# Design review: a minibinder against a DUF2442 domain-containing protein

The target is a DUF2442 domain-containing protein from Methylobacteriaceae, and the sequence used may be one domain of it.

Target sequence: MSIFDQYQTEREFDVEIEGIRYVGNVEVTYDIVPGEDVSGRPRPRFEFFPFGNVVVEWIDDDEGPGLLLDDDPTAVALLDVLDTPAERYEIEVQHRFPAEEGDA

Starting minibinder, 66 residues: QDIYYYKIDMKEEIVATLLSSDDDAERYLYIVTKTMTRIVIDKNGNTTITTNTRTTTGTRRRRKKQ

The site spans strands and loops of the target. Acidic Glu27, Asp31 and Glu47 lie in the strands, along with polar Gln6, Gln8 and Thr29. The loops supply Phe49, Asn53 and a stretch from Glu63 to Asp72 that mixes acidic residues with Pro65, Leu67, Leu68 and Leu69. The binder meets this surface with three strands.

All structures here are predictions, and every statement about binding is inferred from them without measurement. Each trial makes substitutions in the baseline, the best binder design up to that point.

Trial 1. Thr56→Tyr lowers predicted affinity. In the binder's third strand, the threonine hydrogen-bonds to target Glu27 and Asn53. With tyrosine, the complex cannot be modelled confidently, which suggests that a large ring cannot reproduce these short polar contacts.

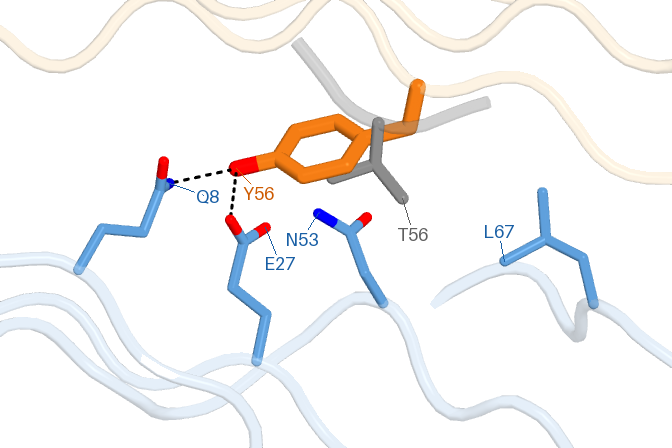
Thr56→Tyr near target Gln8, Glu27, Asn53 and Leu67, with the old side chain gray, the new one orange and target residues blue. Here and below, any dashes link polar atoms that lie close in one sampled model; the text counts only contacts that most of the models share.

Trial 2. Val15→Lys/Thr56→Ser gives a poorer predicted binder, whose placement on the target is uncertain. Binder Val15 has no consistent target contact to lose. Serine keeps the hydroxyl at position 56 but lacks threonine's strand-favoring branch, which may matter, although either substitution could be responsible.

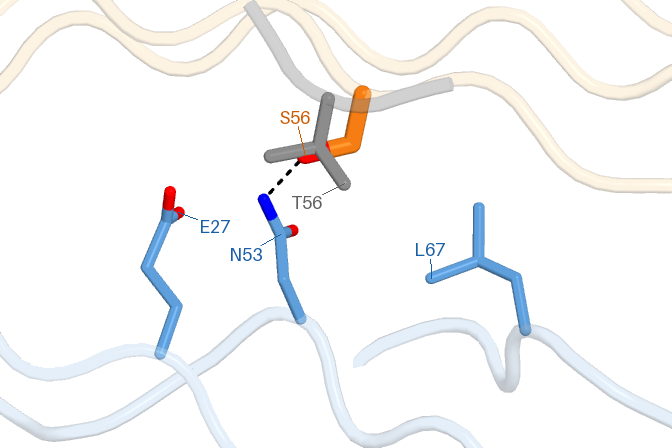
Thr56→Ser with target Glu27, Asn53 and Leu67.

Trial 3. With Thr37→Ile, predicted affinity falls sharply. This second-strand threonine only grazes target Phe49, yet the variant has no reliable bound arrangement. The contacts do not explain so large a loss.

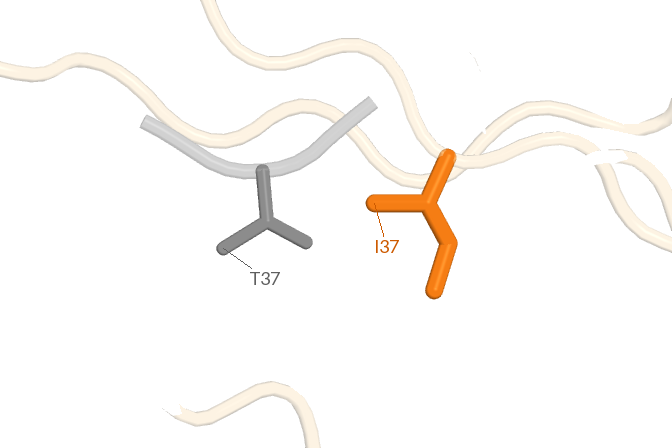
Thr37→Ile laid onto the earlier design's pose, with no target residue close enough to draw.

Trial 4. Arg54→Trp/Thr59→Tyr leaves predicted affinity about the same. Tryptophan keeps the contact with target Gln8, replaces the salt bridge to Glu27 with a hydrogen bond, and lies against Thr29 instead of hydrogen-bonding to it. Binder position 59 still bonds backbone to backbone with target Leu67. Elsewhere, binder Tyr6 gains contacts with target Asp31 and Val33, and binder Val40 with target Phe4. These changes bring no net benefit, and the starting design remains the baseline.

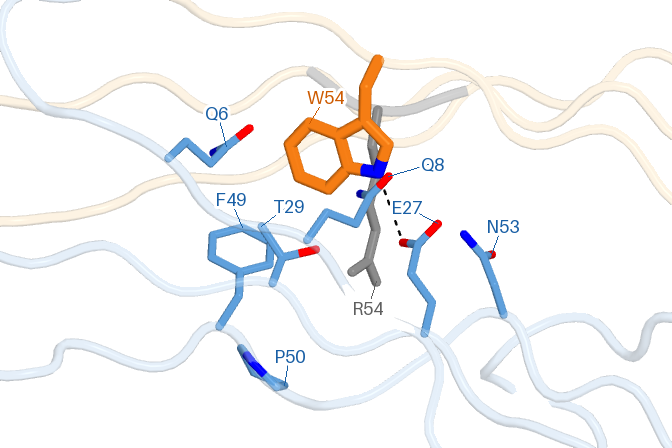
Arg54→Trp among target residues including Gln8, Glu27 and Thr29.

Trial 5. Ile8→Lys/Arg60→Tyr makes a far better predicted binder. In the first strand, Ile8 only brushes target Phe48 and Pro50, whereas lysine forms a salt bridge with Glu47, hydrogen-bonds to the Phe48 backbone and rests against Phe49. In the third strand, position 60 trades a salt bridge with target Asp72 for packing against Pro65 and Leu68. Binder Met10 and Tyr30 gain contacts with target Phe49 and Leu67, respectively, while binder Lys34 loses its hydrogen bond to target Asn53. Lysine's charged tip and hydrocarbon stem plausibly suit an acid beside an aromatic ring, and tyrosine a nonpolar patch, but their contributions cannot be separated. Both enter the baseline.

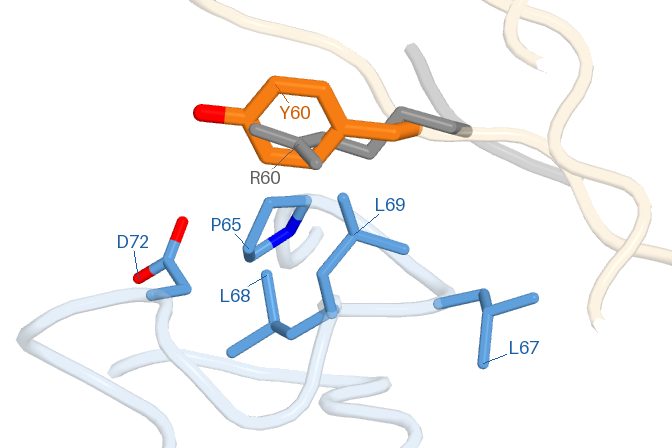
Arg60→Tyr with target Pro65, Leu67, Leu68, Leu69 and Asp72.

Trial 6. After Thr57→Ser, predicted affinity is lower. Both residues make only marginal contact with target Leu67, so the interface offers no explanation. Serine's weaker preference for strands is one possible cause.

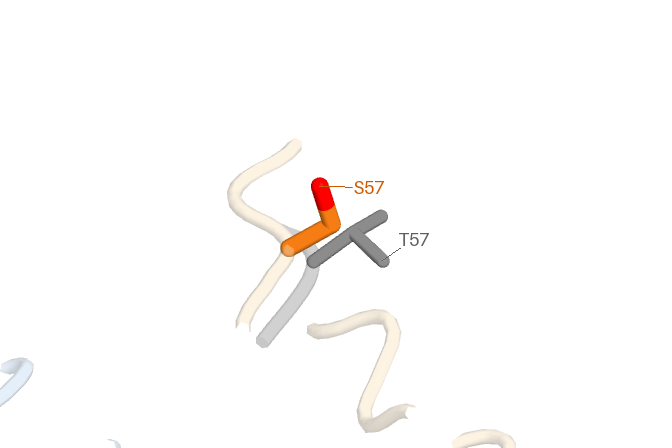
Thr57→Ser, with no target residue near enough to show.

Trial 7. Gly58→Pro gives a much poorer predicted binder. The glycine lightly touches target Leu67, and the proline variant cannot be placed with confidence. Proline restricts the backbone and lacks an amide hydrogen, so it may distort the third strand just where binder Thr59 pairs with target Leu67.

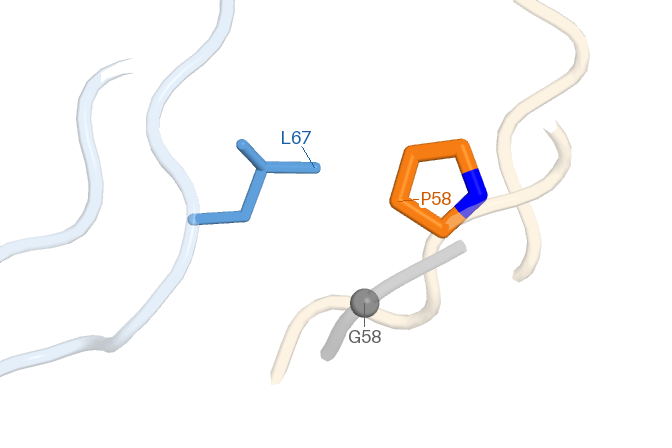
Gly58→Pro beside target Leu67.

Trial 8. With Tyr6→Ile, predicted affinity falls steeply. This first-strand tyrosine hydrogen-bonds to target Asp31 and lies against Val33 and Glu47. Isoleucine has neither its hydroxyl nor its reach, which may be why no dependable model of the complex emerges.

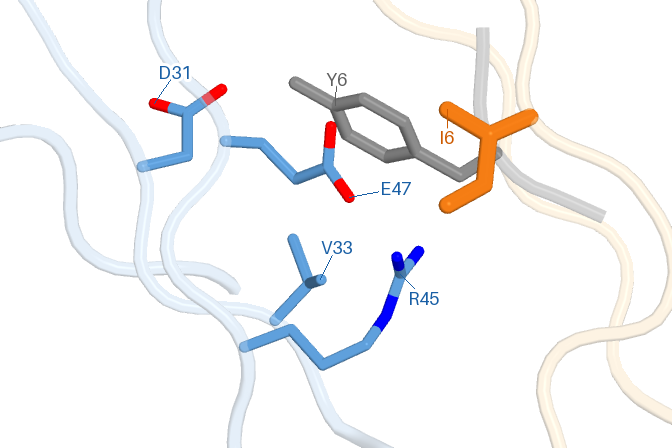
Tyr6→Ile with target Asp31, Val33, Arg45 and Glu47.

Trial 9. Tyr60→Trp results in far lower predicted affinity. Tyrosine sits against target Pro65 and Leu68, while tryptophan leaves the binding arrangement uncertain. Aromatic character alone seems insufficient, and the larger ring system may fit this loop poorly.

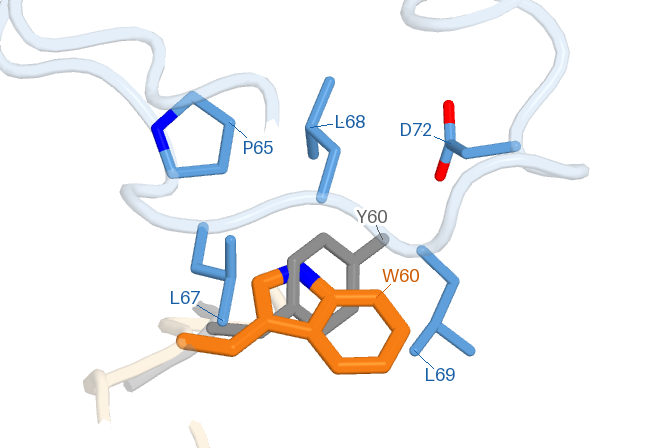
Tyr60→Trp with target Pro65, Leu67, Leu68, Leu69 and Asp72.

Trial 10. Arg63→Ala leaves predicted affinity essentially unchanged. The arginine only skims target Asp62 and Glu63, and alanine makes no lasting contact, so this side chain appears dispensable. Binder Lys34 regains its hydrogen bond to target Asn53, while binder Arg61 loses one to the target's Glu63 backbone. The substitution is not kept.

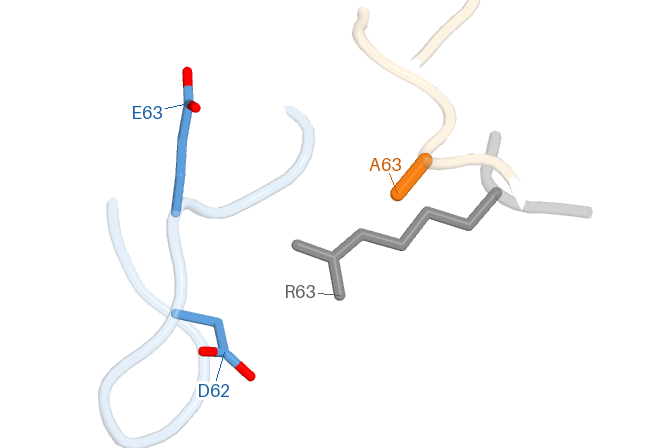
Arg63→Ala beside target Asp62 and Glu63.

Trial 11. With Met36→Tyr, predicted affinity rises. In the second strand, tyrosine preserves methionine's packing against target Thr29 and Phe49, reaches Gln6 and adds a hydrogen bond to Thr29. Binder Arg54 also gains a hydrogen bond to target Gln6. A ring with a polar tip seems well matched to this partly aromatic, partly polar surface. Tyr36 joins the baseline.

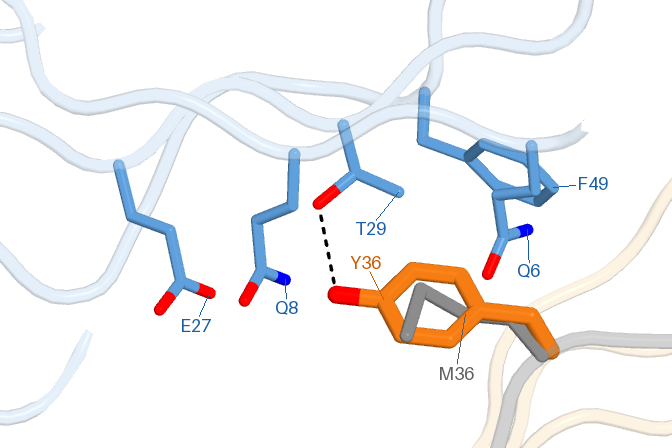
Met36→Tyr with target Gln6, Gln8, Glu27, Thr29 and Phe49.

Trial 12. Ile14→Val/Tyr36→Phe is a poorer predicted binder. Valine still contacts target Leu69, and phenylalanine keeps the ring's packing but loses the hydrogen bond to target Thr29. The hydrogen bonds from binder Arg54 to target Gln6 and from binder Thr56 to target Glu27 also disappear, and new packing by binder Glu12 and Lys34 does not compensate. The result fits a role for the tyrosine hydroxyl, though the valine may share the cost.

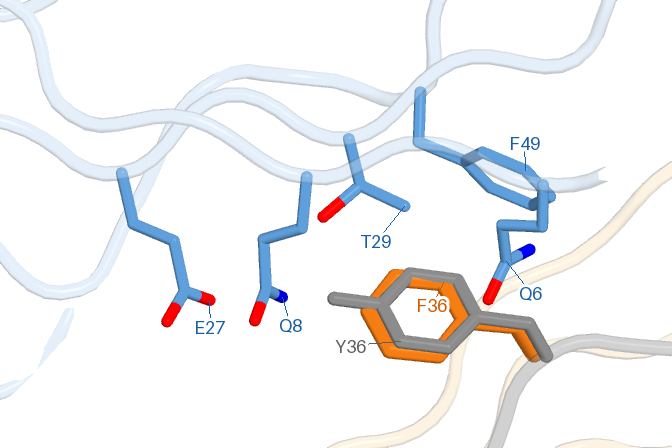
Tyr36→Phe with target Gln6, Gln8, Glu27, Thr29 and Phe49.

Trial 13. Lys8→Tyr/Arg38→Tyr lowers predicted affinity greatly. In the baseline, these residues form salt bridges with target Glu47 and Asp31, respectively. The variant has no trustworthy placement, plausibly because it removes positive charge facing an acidic surface, but neither substitution is tested alone.

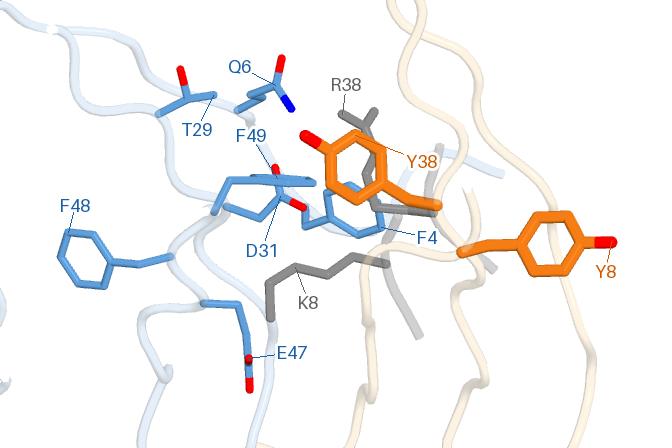
Lys8→Tyr/Arg38→Tyr laid onto the earlier design's pose, with target residues including Asp31, Glu47, Phe48 and Phe49.

Trial 14. With Thr59→Tyr, predicted affinity holds about level. As in trial 4, the backbone hydrogen bond to target Leu67 survives, consistent with a contact that depends little on the side chain. The baseline keeps threonine.

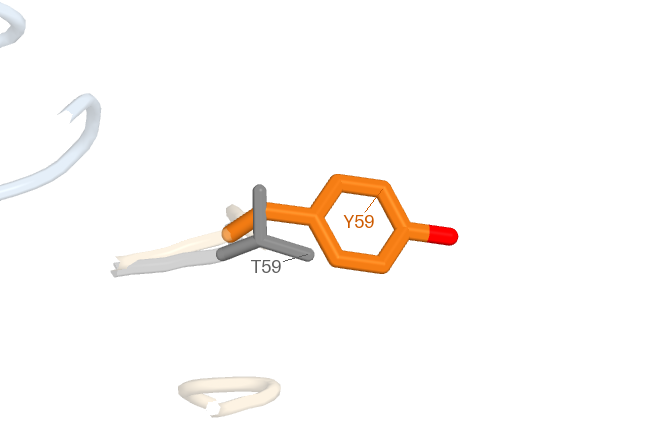
Thr59→Tyr, with no target residue within drawing range.

Trial 15. Lys43→Tyr/Tyr60→Ile makes a far poorer predicted binder. Position 43, in a binder loop, loses only a glancing contact with target Glu36. Isoleucine gives up tyrosine's packing against target Pro65 and Leu68 and merely brushes Pro65 and Leu67. Binder Thr59 and Arg61 also lose their hydrogen bonds to the target backbone at Leu67 and Glu63. The contacts point toward position 60, although the paired change cannot establish that.

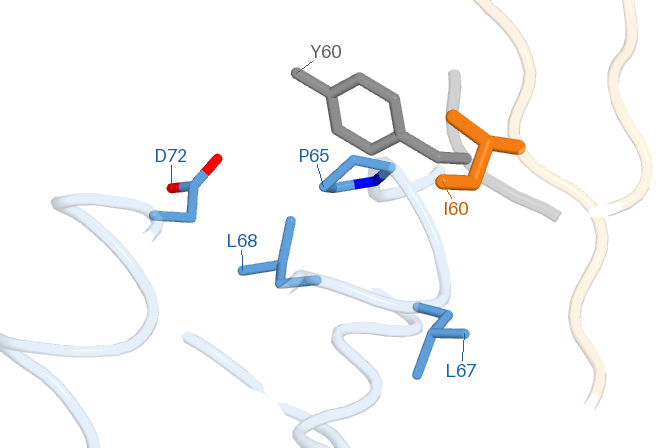
Tyr60→Ile with target Pro65, Leu67, Leu68 and Asp72.

Trial 16. After Ile14→Met, predicted affinity falls. Both side chains rest against target Leu69. Binder Glu12 and Lys34 gain contacts with target Asp70 and Asn53, respectively, but binder Thr56 loses its hydrogen bond to target Glu27, as in the variant with valine here. Isoleucine's shape may seat the binder better, though the local contact does not show why.

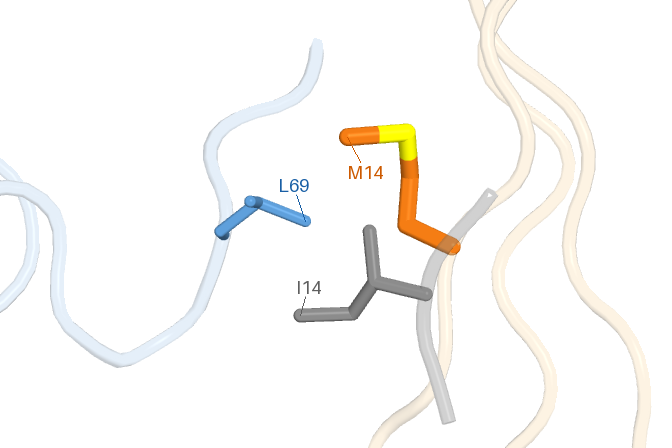
Ile14→Met beside target Leu69.

Trial 17. Tyr30→Arg/Thr57→Leu produces no clear change in predicted affinity. Arginine retains the contact with target Leu69 and exchanges packing against Leu67 for a hydrogen bond to its backbone. Position 57 stays at the margin of the interface, and binder Arg61 gains a salt bridge with target Glu63. Gains and losses may cancel, and neither substitution is carried forward.

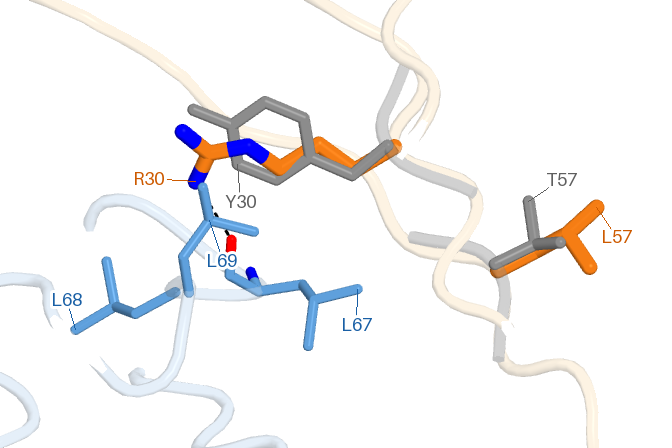
Tyr30→Arg/Thr57→Leu with target Leu67, Leu68 and Leu69.

The best design overall comes from trial 11 and carries Ile8→Lys/Met36→Tyr/Arg60→Tyr. Its predicted affinity is far higher than the starting design's, and its interface is modelled with confidence.

Final sequence: QDIYYYKKDMKEEIVATLLSSDDDAERYLYIVTKTYTRIVIDKNGNTTITTNTRTTTGTYRRRKKQ

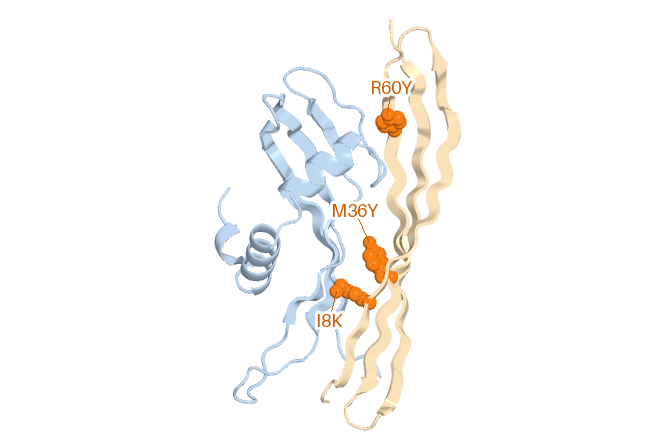
The whole final complex, with the target pale blue, the binder pale orange and the side chains that differ from the start as orange spheres.

Against the target's strands and Phe49, the predictions favor positive charge together with tyrosines that both pack and hydrogen-bond. Binder Lys8 and Arg38 pair with target Glu47 and Asp31, although neither is tested in isolation. Binder Tyr6 bonds to target Asp31, and binder Tyr36 bonds to target Thr29 while covering Phe49. Threonine is the favored residue at binder position 56, facing target Glu27 and Asn53.

Along the target's leucine-rich loop, the predictions favor isoleucine at binder position 14, tyrosine at 60, and backbone hydrogen bonds from positions 59 and 61 to target Leu67 and Pro65. Binder positions 59 and 63 tolerate the substitutions tried, as do 30 and 54 within paired changes. The predictions argue against isoleucine at 6 or 37, methionine at 14, tyrosine at 56, serine at 57, proline at 58, tryptophan and probably isoleucine at 60, and replacing both basic residues at 8 and 38 with tyrosine.